# An antibody Fv against a Selenomonas 4Fe-4S cluster-binding domain-containing protein

The starting design was a 220-residue antibody Fv, and its target was a 4Fe-4S cluster-binding domain-containing protein from Selenomonas. All structures and binding outcomes here were predicted, not measured.

Target: MSILVPLVSSGITMNEIPGRIAVYFELGNCTQGCPGCHSPHLSEQQVLAITPLEELEGIAETQATKGANAIVLMGGTTNGISKRDLIELLRRLSSILPVCLYSGSDDEEYDKDIARAASISWLKTGSYQKERGGLDNPRTNQRFYEVEEYICMDKSDTYLCVRTRFHDRTYLFQDNQKGDT

Starting design: VH: EVQLQESGPSLVKPSQTLSLTCSVTGDSISLYYWSWIRKFPGNKLEYMGYIDDDGTTYYHPSLKSRISITRDTSKNQYYLQLNSVTTEDTATYYCASNQPKVWGAGTTVTVSS VL: DIVLTQSPATLSVTPGDSVSLSCRASQSVYGGAHWYQQKSHESPRLLIKYANQRLSGIPSRFSGSGSGTDFTLSINSVETEDFGMYFCQQGRYDPPTFGGGTKLEIK

Computed backbone of the complex, before any changes:
């Protein structure tokens, strides 16, 4: 009945979602095996706690009462978790606070489909490539998106559409002047 | 752009099966969760259930014994069946995208002898 | 099931008035409360998610506040197109549930 999550660690971060105090959940058992990966223990058998989703929910609920205003899931697309279970995991966490997915996948359309299906608010895409670095590197292959639901109405005032837009906000992680304002 | 349109009978007799179709345009039904929601006389809304992107369903516990949600991805349609209806099932039925929250126009179904 | 209690049941106002609609949950839903508008003969539309995040395209006269069990939708300077039903909804716990609604009507 419960989704089991290969949890490495959890805590609070201010760095993964610009302007937010987020509860993070870092997942293990990464199957990607990226050369030069900064988190190689996530692709190895050094993990950790197979944790029921209800425990993650409890952690997020507790931190929400203490002022957290977002959740970030670090992993999920390269961790042996089925697409179905990942969408359900993200949906259940999204019932508590708005959610960000940090994917290590290069299949950006797969990641965007998950983001739409789970109605998450932010999406990071892209595998770690040593020669390109992470989000703070100007040459990065990674992207950080803000996910916007947009209502478009025709001239007859009926609901004709809702669109999901992925706004590239990667620039927020680059340029040391971010904190000046 | 996603658009949803309900179709089906407006009148159903007690003990029969209510069958509704939701036709989706603008996006593939393989991408999102697709829901049925109904509004009773008196403006009470009830979430009935959904079918997700891989065909897995969730049903409201009070309806689980008599509800079925199915889909046909080749027609880009999903369906509601509600068995053994009573006059208490009289409502406006909406199909809706779970994410984003786009609703169809609604179809009013009366259950009456 | 989580019960959402909306008050008042009816608000009769003149265009230009400012109003507040209340939604109270039977237990904490944290940030997981949302607001819908339904005008006569129309489908519901989502106005605000996560208590206070207005969707793109929703007029700025709509705002939301609250967390946990108590939530408020505010409409600053009601316009004639705003009359209709307003529902809060929680999605934190299964089954998702809606409040009983507040009818906003012309005085």
């Amino acid at each position: 009945m419960s989704i089991l999550v290969p949890l490495v660690s959890s805590g609070i971060t201010m760095n993964e979602i610009p302007g937010r105090i987020a509860v993070y959940f870092e997942l293990g058992n990464c199957t990607q095996g990226c050369p030069g990966c900064h988190s190689p223990h996530l692709s190895e058998q050094q993990v950790l706690a197979i944790t029921p989703l209800e425990e993650l929910e409890g952690i997020a609920e507790t931190q929400a009462t203490k002022g957290a205003n977002a959740i970030v899931l670090m992993g999920g697309t390269t961790n042996g978790i089925s697409k179905r279970d990942l969408i359900e995991l993200l949906r259940r966490l999204s019932s508590i606070l708005p959610v960000c997915l940090y994917s290590g996948s290069d299949d950006e359309e797969y990641d965007k489909d998950i983001a739409r299906a789970a109605s998450i608010s932010w999406l990071k895409t892209g595998s770690y490539q040593k020669e390109r670095g992470g989000l703070d590197n100007p040459r990065t292959n990674q992207r950080f998106y803000e996910v916007e639901e947009y209502i478009c109405m025709d001239k007859s005032d009926t609901y004709l559409c809702v669109r999901t837009r992925f706004h590239d906000r990667t620039y927020l992680f680059q340029d040391n002047q971010k904190g000046d304002t | 752009e996603v658009q949803l349109q309900e179709s089906g009978p407006s009148l159903v007799k007690p003990s029969q099966t209510l069958s509704l179709t939701c036709s989706v345009t603008g996006d593939s039904i393989s991408l999102y969760y697709w829901s049925w929601i109904r509004k009773f006389p008196g403006n009470k809304l009830e979430y009935m259930g959904y079918i997700d992107d891989d065909g897995t369903t969730y049903y409201h516990p009070s309806l689980k014994s008599r509800i079925s949600i199915t889909r046909d991805t080749s027609k880009n349609q999903y369906y509601l069946q509600l068995n053994s209806v009573t006059t208490e099932d009289t409502a406006t039925y909406y199909c809706a995208s779970n994410q984003p929250k786009v609703w169809g126009a609604g179809t009013t179904v009366t259950v009456s002898s | 099931d989580i019960v959402l209690t909306q008050s008042p049941a009816t608000l009769s106002v003149t265009p230009g008035d400012s109003v507040s609609l209340s939604c109270r949950a039977s237990q904490s839903v944290y940030g997981g409360a949302h607001w819908y508008q339904q005008k006569s003969h129309e489908s519901p539309r989502l106005l605000i998610k996560y208590a206070n995040q207005r969707l793109s395209g929703i007029p700025s006269r709509f705002s939301g506040s609250g967390s946990g069990t108590d939530f408020t939708l505010s409409i600053n300077s009601v316009e004639t197109e705003d009359f209709g039903m307003y529902f809060c909804q929680q999605g934190r716990y299964d089954p998702p549930t809606f409040g009983g609604g507040t009818k906003l009507e012309i005085k």

Binder residues carry H: for the heavy chain or L: for the light chain, and unprefixed residues belong to the target. Numbering is sequential along each chain.

The heavy-chain loops lay mainly against target helices, with H:Tyr32 on Arg116 and Ala117, H:Tyr33 on Arg91, and H:Asp54 salt-bridged to Arg84. CDR-H3 reached Ala117 to Ser119 and the strand residues Cys161 and Val162. In the light chain, L:Tyr30, L:Gly31, L:Tyr50 and L:Arg92 gathered around the helix end at Ser94 to Ile96, while L:Lys49, L:Leu55 and L:Ser56 met the strand from Glu148 to Ile151.

## 1. L:Arg92Tyr

L:Arg92, in CDR-L3, formed a salt bridge with Glu61, hydrogen-bonded to Ser95 and rested against Ser95 and Ile96. For the tyrosine variant, the predicted result was a large loss of binding relative to the starting design.

No reliable pose emerged. Tyrosine offers bulk and a hydroxyl but no positive charge, so losing the salt bridge was a likely cause.

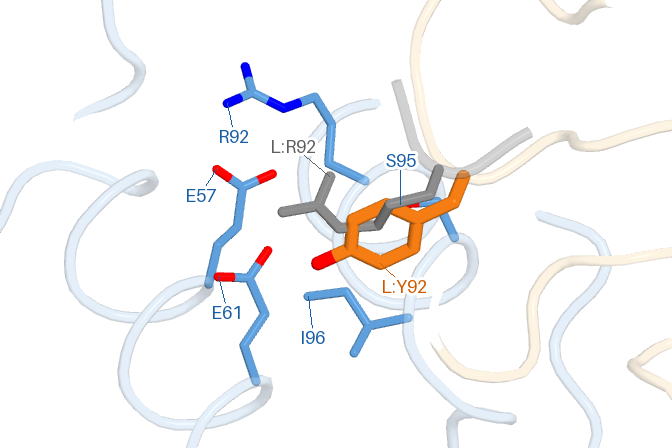
L:Arg92Tyr overlaid on the earlier pose, with the old side chain gray, the new one orange, and target Glu57, Glu61, Ser95 and Ile96 blue. Throughout, dashed lines are the polar contacts of just the one model drawn; the text goes by what most predictions agree on, which may be fewer bonds.

## 2. L:Arg92Met

Methionine, long and flexible but neutral, replaced the same arginine beside Glu61, Ser95 and Ile96. With this mutation, recognition of the target was predicted to deteriorate sharply.

The Fv could not be placed with confidence. A similar shape apparently did not make up for arginine's charge and hydrogen bonding.

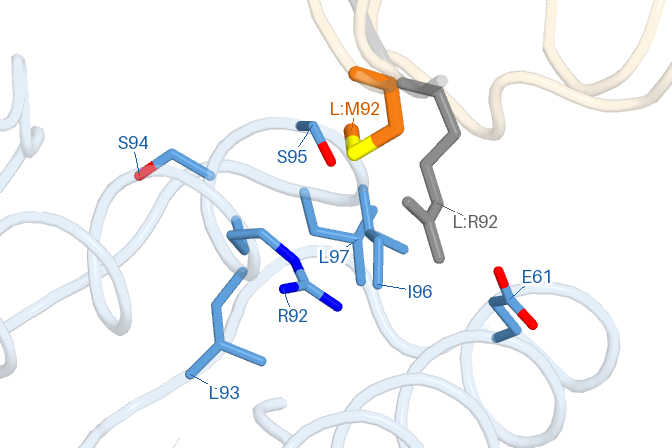
L:Arg92Met overlaid on the earlier pose, with target Glu61, Ser95 and Ile96.

## 3. L:Gly32Glu

L:Gly32, in CDR-L1, only grazed Ser95 and Ile96. Applied to the starting design, the mutation to glutamate strongly disfavored modelled binding.

The model settled on no clear complex. Glycine may have allowed the loop to approach the helix end, leaving little room for a long, charged side chain.

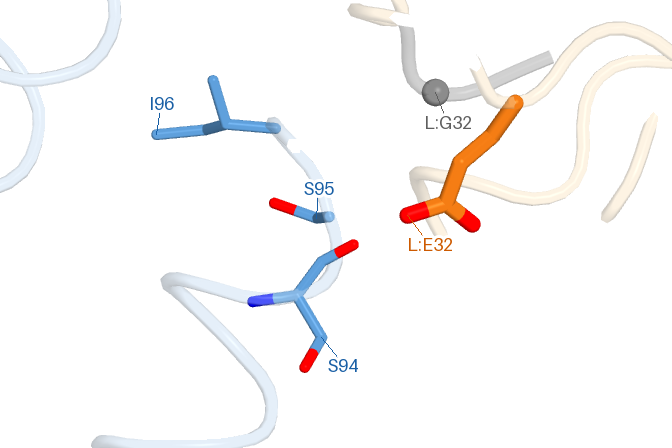
L:Gly32Glu overlaid on the earlier pose, with target Ser94, Ser95 and Ile96.

## 4. H:Tyr50Ile

Isoleucine replaced H:Tyr50, a CDR-H2 residue with no consistent target contact. Per the model, binding moved far downward from that of the starting design.

There was no dependable pose, and direct contacts did not explain the loss. This position usually lies near the junction of the two variable domains, so the ring may have supported neighboring loops.

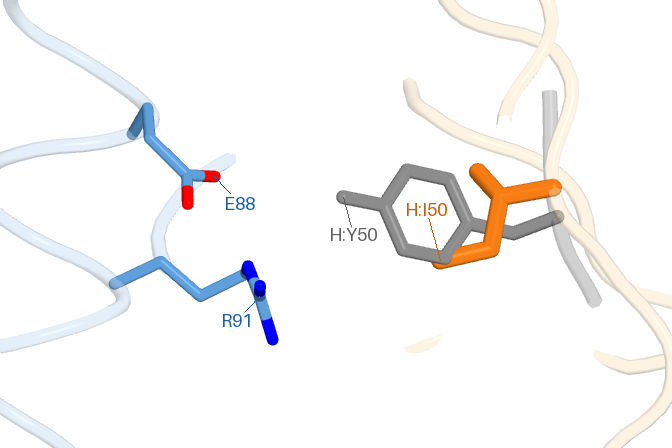
H:Tyr50Ile overlaid on the earlier pose, with target Glu88 and Arg91.

## 5. L:Gly31Asp

L:Gly31, in CDR-L1, shared a backbone-to-backbone hydrogen bond with Ile96. Relative to the starting design, aspartate here greatly weakened the predicted association.

The variant's placement was uncertain. Backbone pairing requires a close approach, which an added carboxylate could have obstructed. The loop may also have needed glycine's conformational freedom.

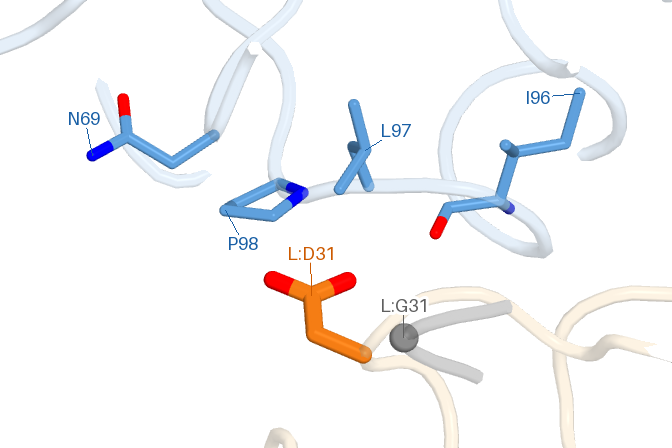
L:Gly31Asp overlaid on the earlier pose, with target Asn69, Ile96, Leu97 and Pro98.

## 6. L:Arg92Asp

This mutation put a short acidic side chain where L:Arg92 had paired with Glu61 and hydrogen-bonded to Ser95. The sequence containing it was computed to bind far more loosely than the starting design.

No convincing complex formed in the model. As with tyrosine and methionine, the positive charge was gone, and repulsion from Glu61 may have added to the cost.

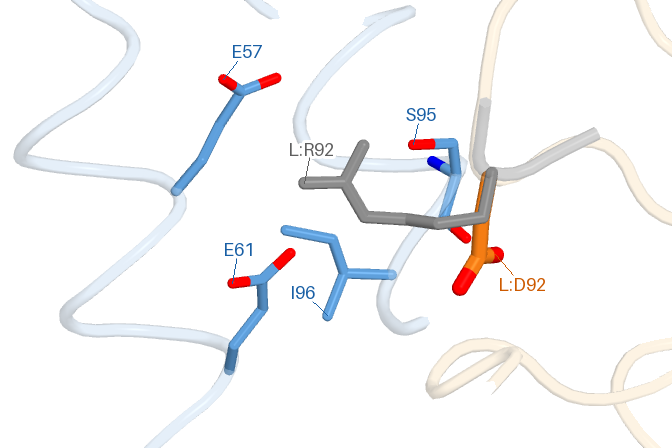
L:Arg92Asp overlaid on the earlier pose, with target Glu57, Glu61, Ser95 and Ile96.

## 7. L:Tyr50Arg

L:Tyr50, in CDR-L2, hydrogen-bonded to the backbone of Ser94 and lay against Ser94, Leu97 and Pro98. For the arginine variant, the result was a large loss in predicted binding.

Its contacts could not be assigned reliably. Arginine can donate hydrogen bonds, but its flexible, charged side chain was probably a poor substitute for a rigid ring on this uncharged patch.

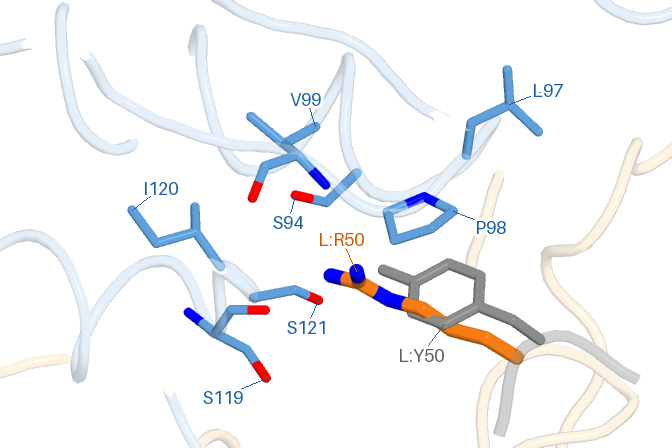
L:Tyr50Arg overlaid on the earlier pose, with target Ser94, Leu97, Pro98 and Ser119.

## 8. L:Tyr50Asn

Asparagine, small, polar and neutral, replaced the same tyrosine against Ser94, Leu97 and Pro98. Modelled recognition of the target deteriorated severely.

Again the pose was unresolved. Together with the arginine variant, this suggested that hydrogen-bonding ability alone was insufficient and that the ring's packing mattered.

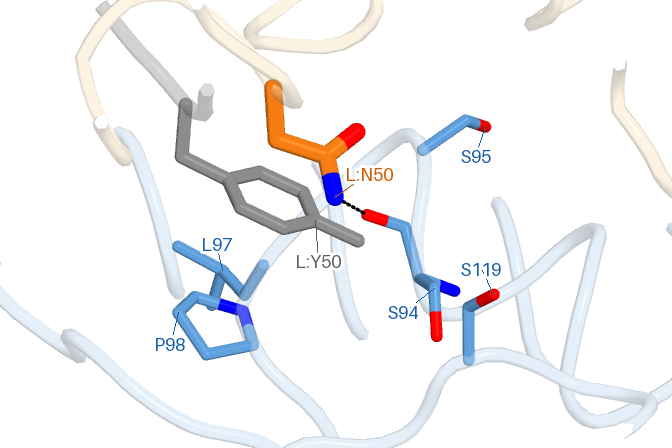
L:Tyr50Asn with target Ser94, Ser95, Leu97, Pro98 and Ser119.

## 9. H:Leu31Ile

H:Leu31, in CDR-H1, made only glancing contact with Ala117. Changing it to isoleucine was roughly neutral for predicted binding, and the starting design remained the best so far.

H:Ile31 lay against Asp113, and the pose shifted. H:Tyr50 gained a hydrogen bond to Arg84, while H:Lys101 bonded to the Arg116 backbone and met Val162. However, H:Asp54 lost its salt bridge and packing with Arg84, and L:Tyr30 left Thr65. The gains and losses plausibly cancelled.

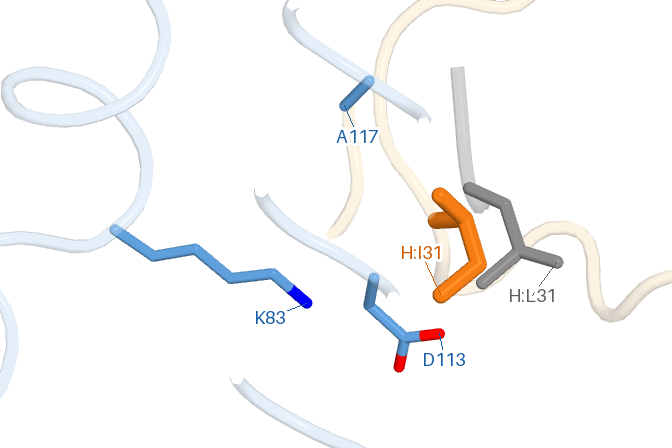
H:Leu31Ile with target Lys83, Asp113 and Ala117.

## 10. L:Arg92Pro

Proline replaced the CDR-L3 arginine that contacted Glu61, Ser95 and Ile96. In the model, binding moved steeply downward relative to the starting design.

No trustworthy pose was found. Proline may have distorted the loop, but the simplest explanation for all four substitutions was the loss of a long, positively charged side chain.

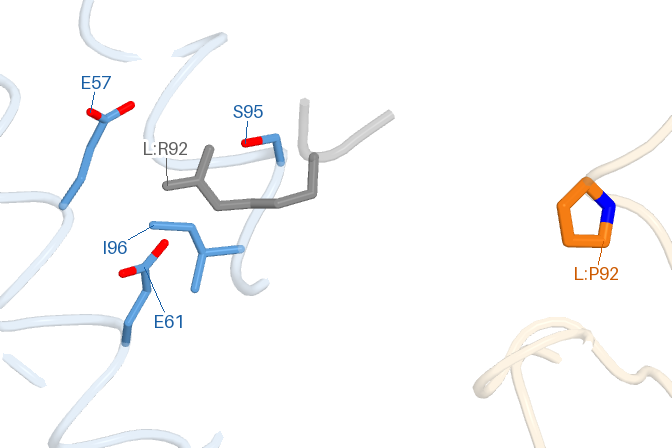
L:Arg92Pro overlaid on the earlier pose, with target Glu57, Glu61, Ser95 and Ile96.

## 11. L:Pro96Tyr

L:Pro96, in CDR-L3, had no persistent contact with the target. Tyrosine here strengthened the predicted association, and this variant became the best design so far.

L:Tyr96 only brushed Arg91, but the Fv changed position. H:Gln99 came against Arg91, and H:Lys101 reached Val162 and hydrogen-bonded to the Arg116 backbone. Packing was lost between H:Asp54 and Arg84 and between L:Tyr30 and Thr65, as was the backbone bond from L:Gly31 to Ile96. The benefit probably owed more to this reseating than to the tyrosine's own slight contact.

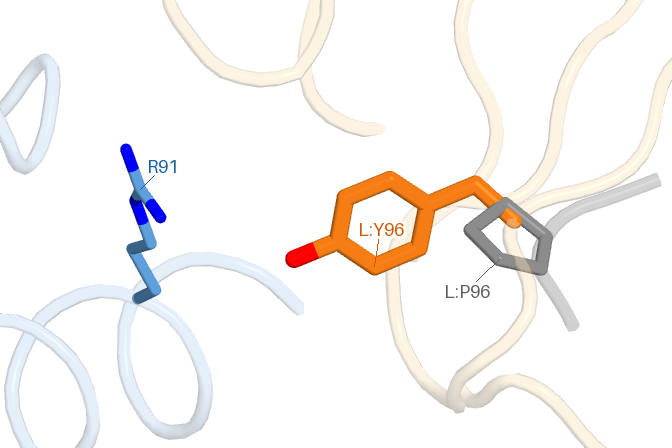
L:Pro96Tyr with target Arg91, the earlier binder overlaid on the new pose.

## 12. L:Tyr50Phe

In the new pose, L:Tyr50 lay against Arg91, Ser94, Ser95 and Ser119 and hydrogen-bonded to the Ala118 backbone. Phenylalanine removed only its hydroxyl. This sequence was predicted to bind more loosely than the best design so far, so tyrosine stayed.

The ring still met Ser94 and Ser95 but lost its other contacts, and neighboring L:Lys49 lost its hydrogen bond and packing with Ser119. The drop was milder than those seen earlier with arginine or asparagine, suggesting that both ring and hydroxyl contributed.

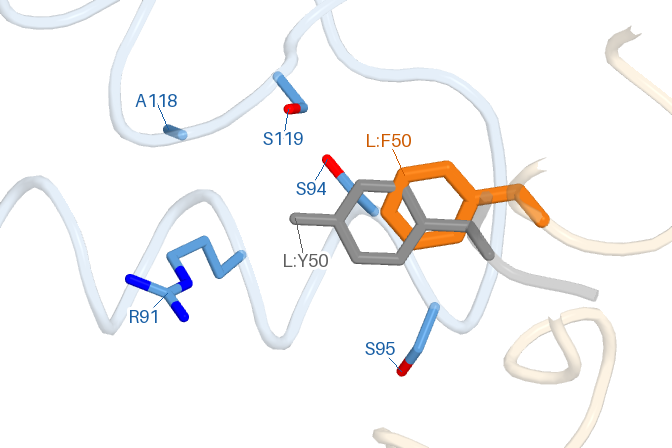
L:Tyr50Phe with target Arg91, Ser94, Ser95, Ala118 and Ser119.

## 13. L:Tyr30Lys

L:Tyr30, in CDR-L1, now rested against Ile96 alone. For the lysine variant, the result was a gain in predicted binding, and the mutation was carried forward with L:Pro96Tyr.

L:Lys30 lay along Glu57 and Glu61 and formed a salt bridge with Glu61, while a contact between H:Gln3 and Tyr159 disappeared. A positive side chain likely suited this acidic helix face better than a neutral ring did.

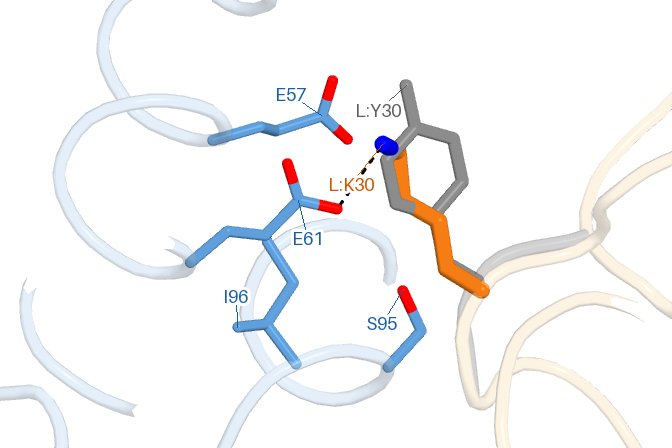
L:Tyr30Lys with target Glu57, Glu61, Ser95 and Ile96.

## 14. H:Tyr32Phe

H:Tyr32, in CDR-H1, hydrogen-bonded to Asp113 and sat against Asp113 and Ala117. With phenylalanine in its place, recognition was predicted to improve, and the mutation joined the best design so far.

The ring left Asp113, kept Ala117 and settled against Lys83, Arg84 and Ile87. Next to it, H:Tyr33 gained contact with Ile87 and a hydrogen bond to Glu88, and H:Ser30 met Arg116. Removing the hydroxyl probably let the ring occupy a less polar site formed by Ile87 and the aliphatic stems of the basic residues.

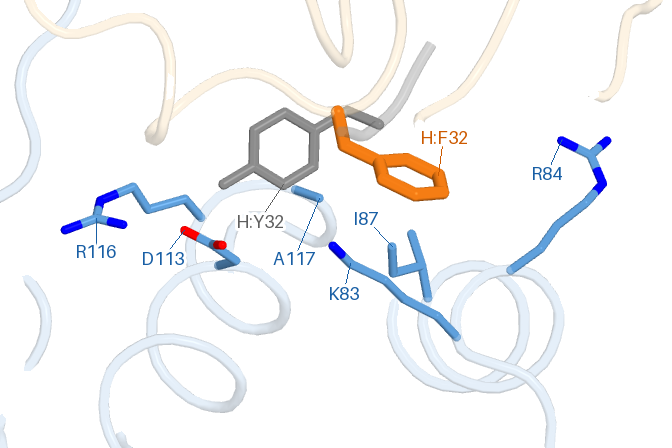
H:Tyr32Phe with target Lys83, Arg84, Ile87, Asp113 and Ala117.

## 15. L:Lys49His

The framework residue L:Lys49 formed a salt bridge with Glu149 and hydrogen-bonded to the Ser119 backbone. Applied to the best design so far, histidine heavily disfavored computed binding and was not kept.

The model gave no well-defined pose. Histidine is shorter than lysine and mostly uncharged at neutral pH, so it probably could not maintain those links.

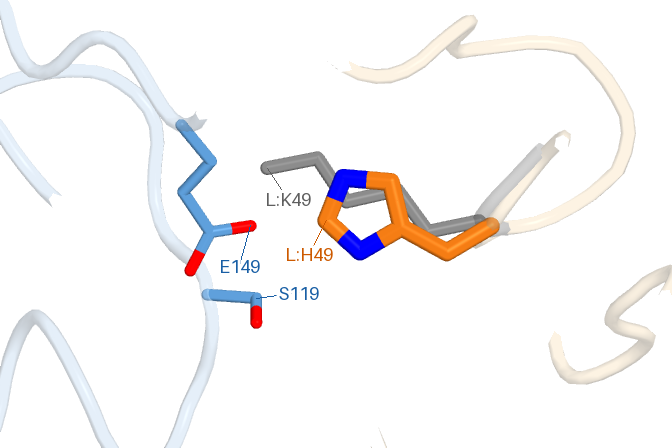
L:Lys49His overlaid on the earlier pose, with target Ser119 and Glu149.

## 16. H:Ile29Leu

Leucine replaced H:Ile29, a CDR-H1 residue in marginal contact with Asp113. Per the model, binding moved neither clearly up nor down, and isoleucine was retained.

H:Leu29 touched Asp113 just as lightly, and H:Phe32 lost its contact with Ala117. This position commonly points into the antibody's own fold, which may explain why a similar hydrophobic residue was tolerated.

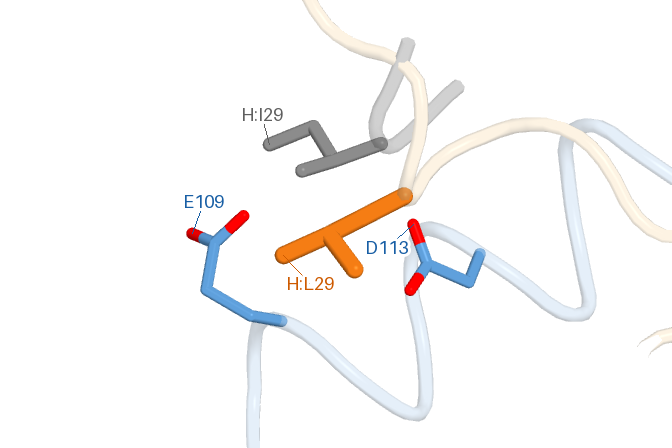
H:Ile29Leu with target Glu109 and Asp113.

## 17. L:Leu55Asn

L:Leu55, in CDR-L2, nestled against the strand residues Glu149, Ile151 and Val162. Relative to the best design so far, asparagine greatly weakened the predicted association, so leucine stayed.

No pose could be trusted. Asparagine is close to leucine in size, but its polar amide was likely a poor match for Ile151 and Val162.

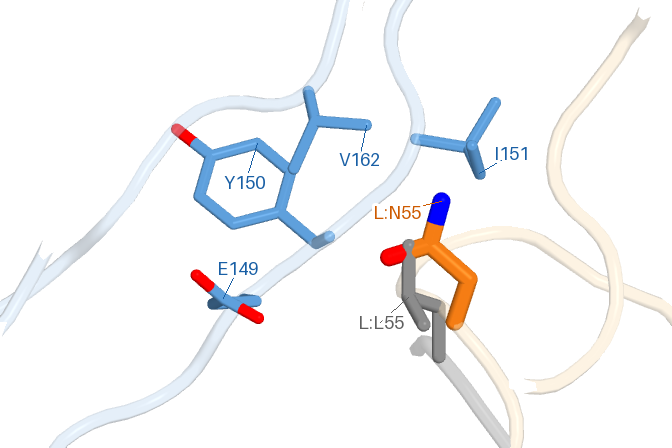
L:Leu55Asn overlaid on the earlier pose, with target Glu149, Tyr150, Ile151 and Val162.

## The final design

The best design overall carried L:Pro96Tyr, L:Tyr30Lys and H:Tyr32Phe. Its predicted binding was far better than that of the starting design, and its interface was modelled with confidence.

Final design: VH: EVQLQESGPSLVKPSQTLSLTCSVTGDSISLFYWSWIRKFPGNKLEYMGYIDDDGTTYYHPSLKSRISITRDTSKNQYYLQLNSVTTEDTATYYCASNQPKVWGAGTTVTVSS VL: DIVLTQSPATLSVTPGDSVSLSCRASQSVKGGAHWYQQKSHESPRLLIKYANQRLSGIPSRFSGSGSGTDFTLSINSVETEDFGMYFCQQGRYDPYTFGGGTKLEIK

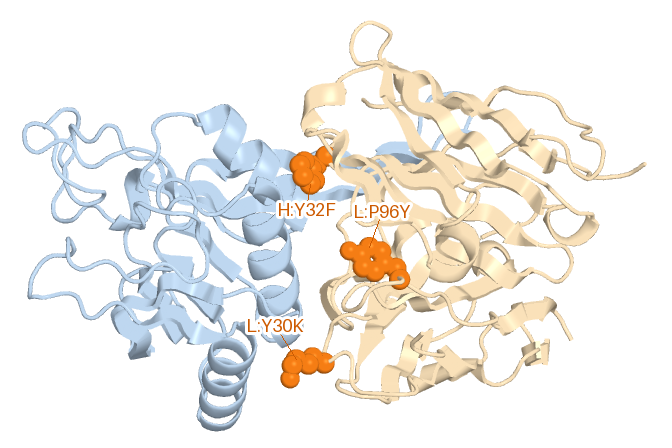
The whole final complex, with the target pale blue, the binder pale orange and the side chains that differ from the start as orange spheres.

## What this target wants from a binder

The predictions favored long, positive side chains facing two acidic patches. In the final model, L:Lys30 paired with Glu61 and L:Arg92 with Glu57, despite the nearby like charge of target Arg92. L:Lys49 and H:Lys101 both paired with Glu149.

Aromatic preferences depended on the site. Tyrosine was favored at L:50, where it hydrogen-bonded to the target backbone, and at L:96, where it ultimately bonded to Arg91. Phenylalanine was favored at H:32, beside Ile87. On the strands, the hydrophobic L:Leu55 suited Ile151 and Val162.

The predictions disfavored removing the positive charge at L:92 or L:49, losing the ring or hydroxyl at L:50, making L:55 polar, and replacing L:Gly31 or L:Gly32 with acidic residues. They also favored keeping H:Tyr50, which began without a consistent contact and ended hydrogen-bonded to Arg84. Exchanging leucine and isoleucine at H:29 or H:31 made little predicted difference.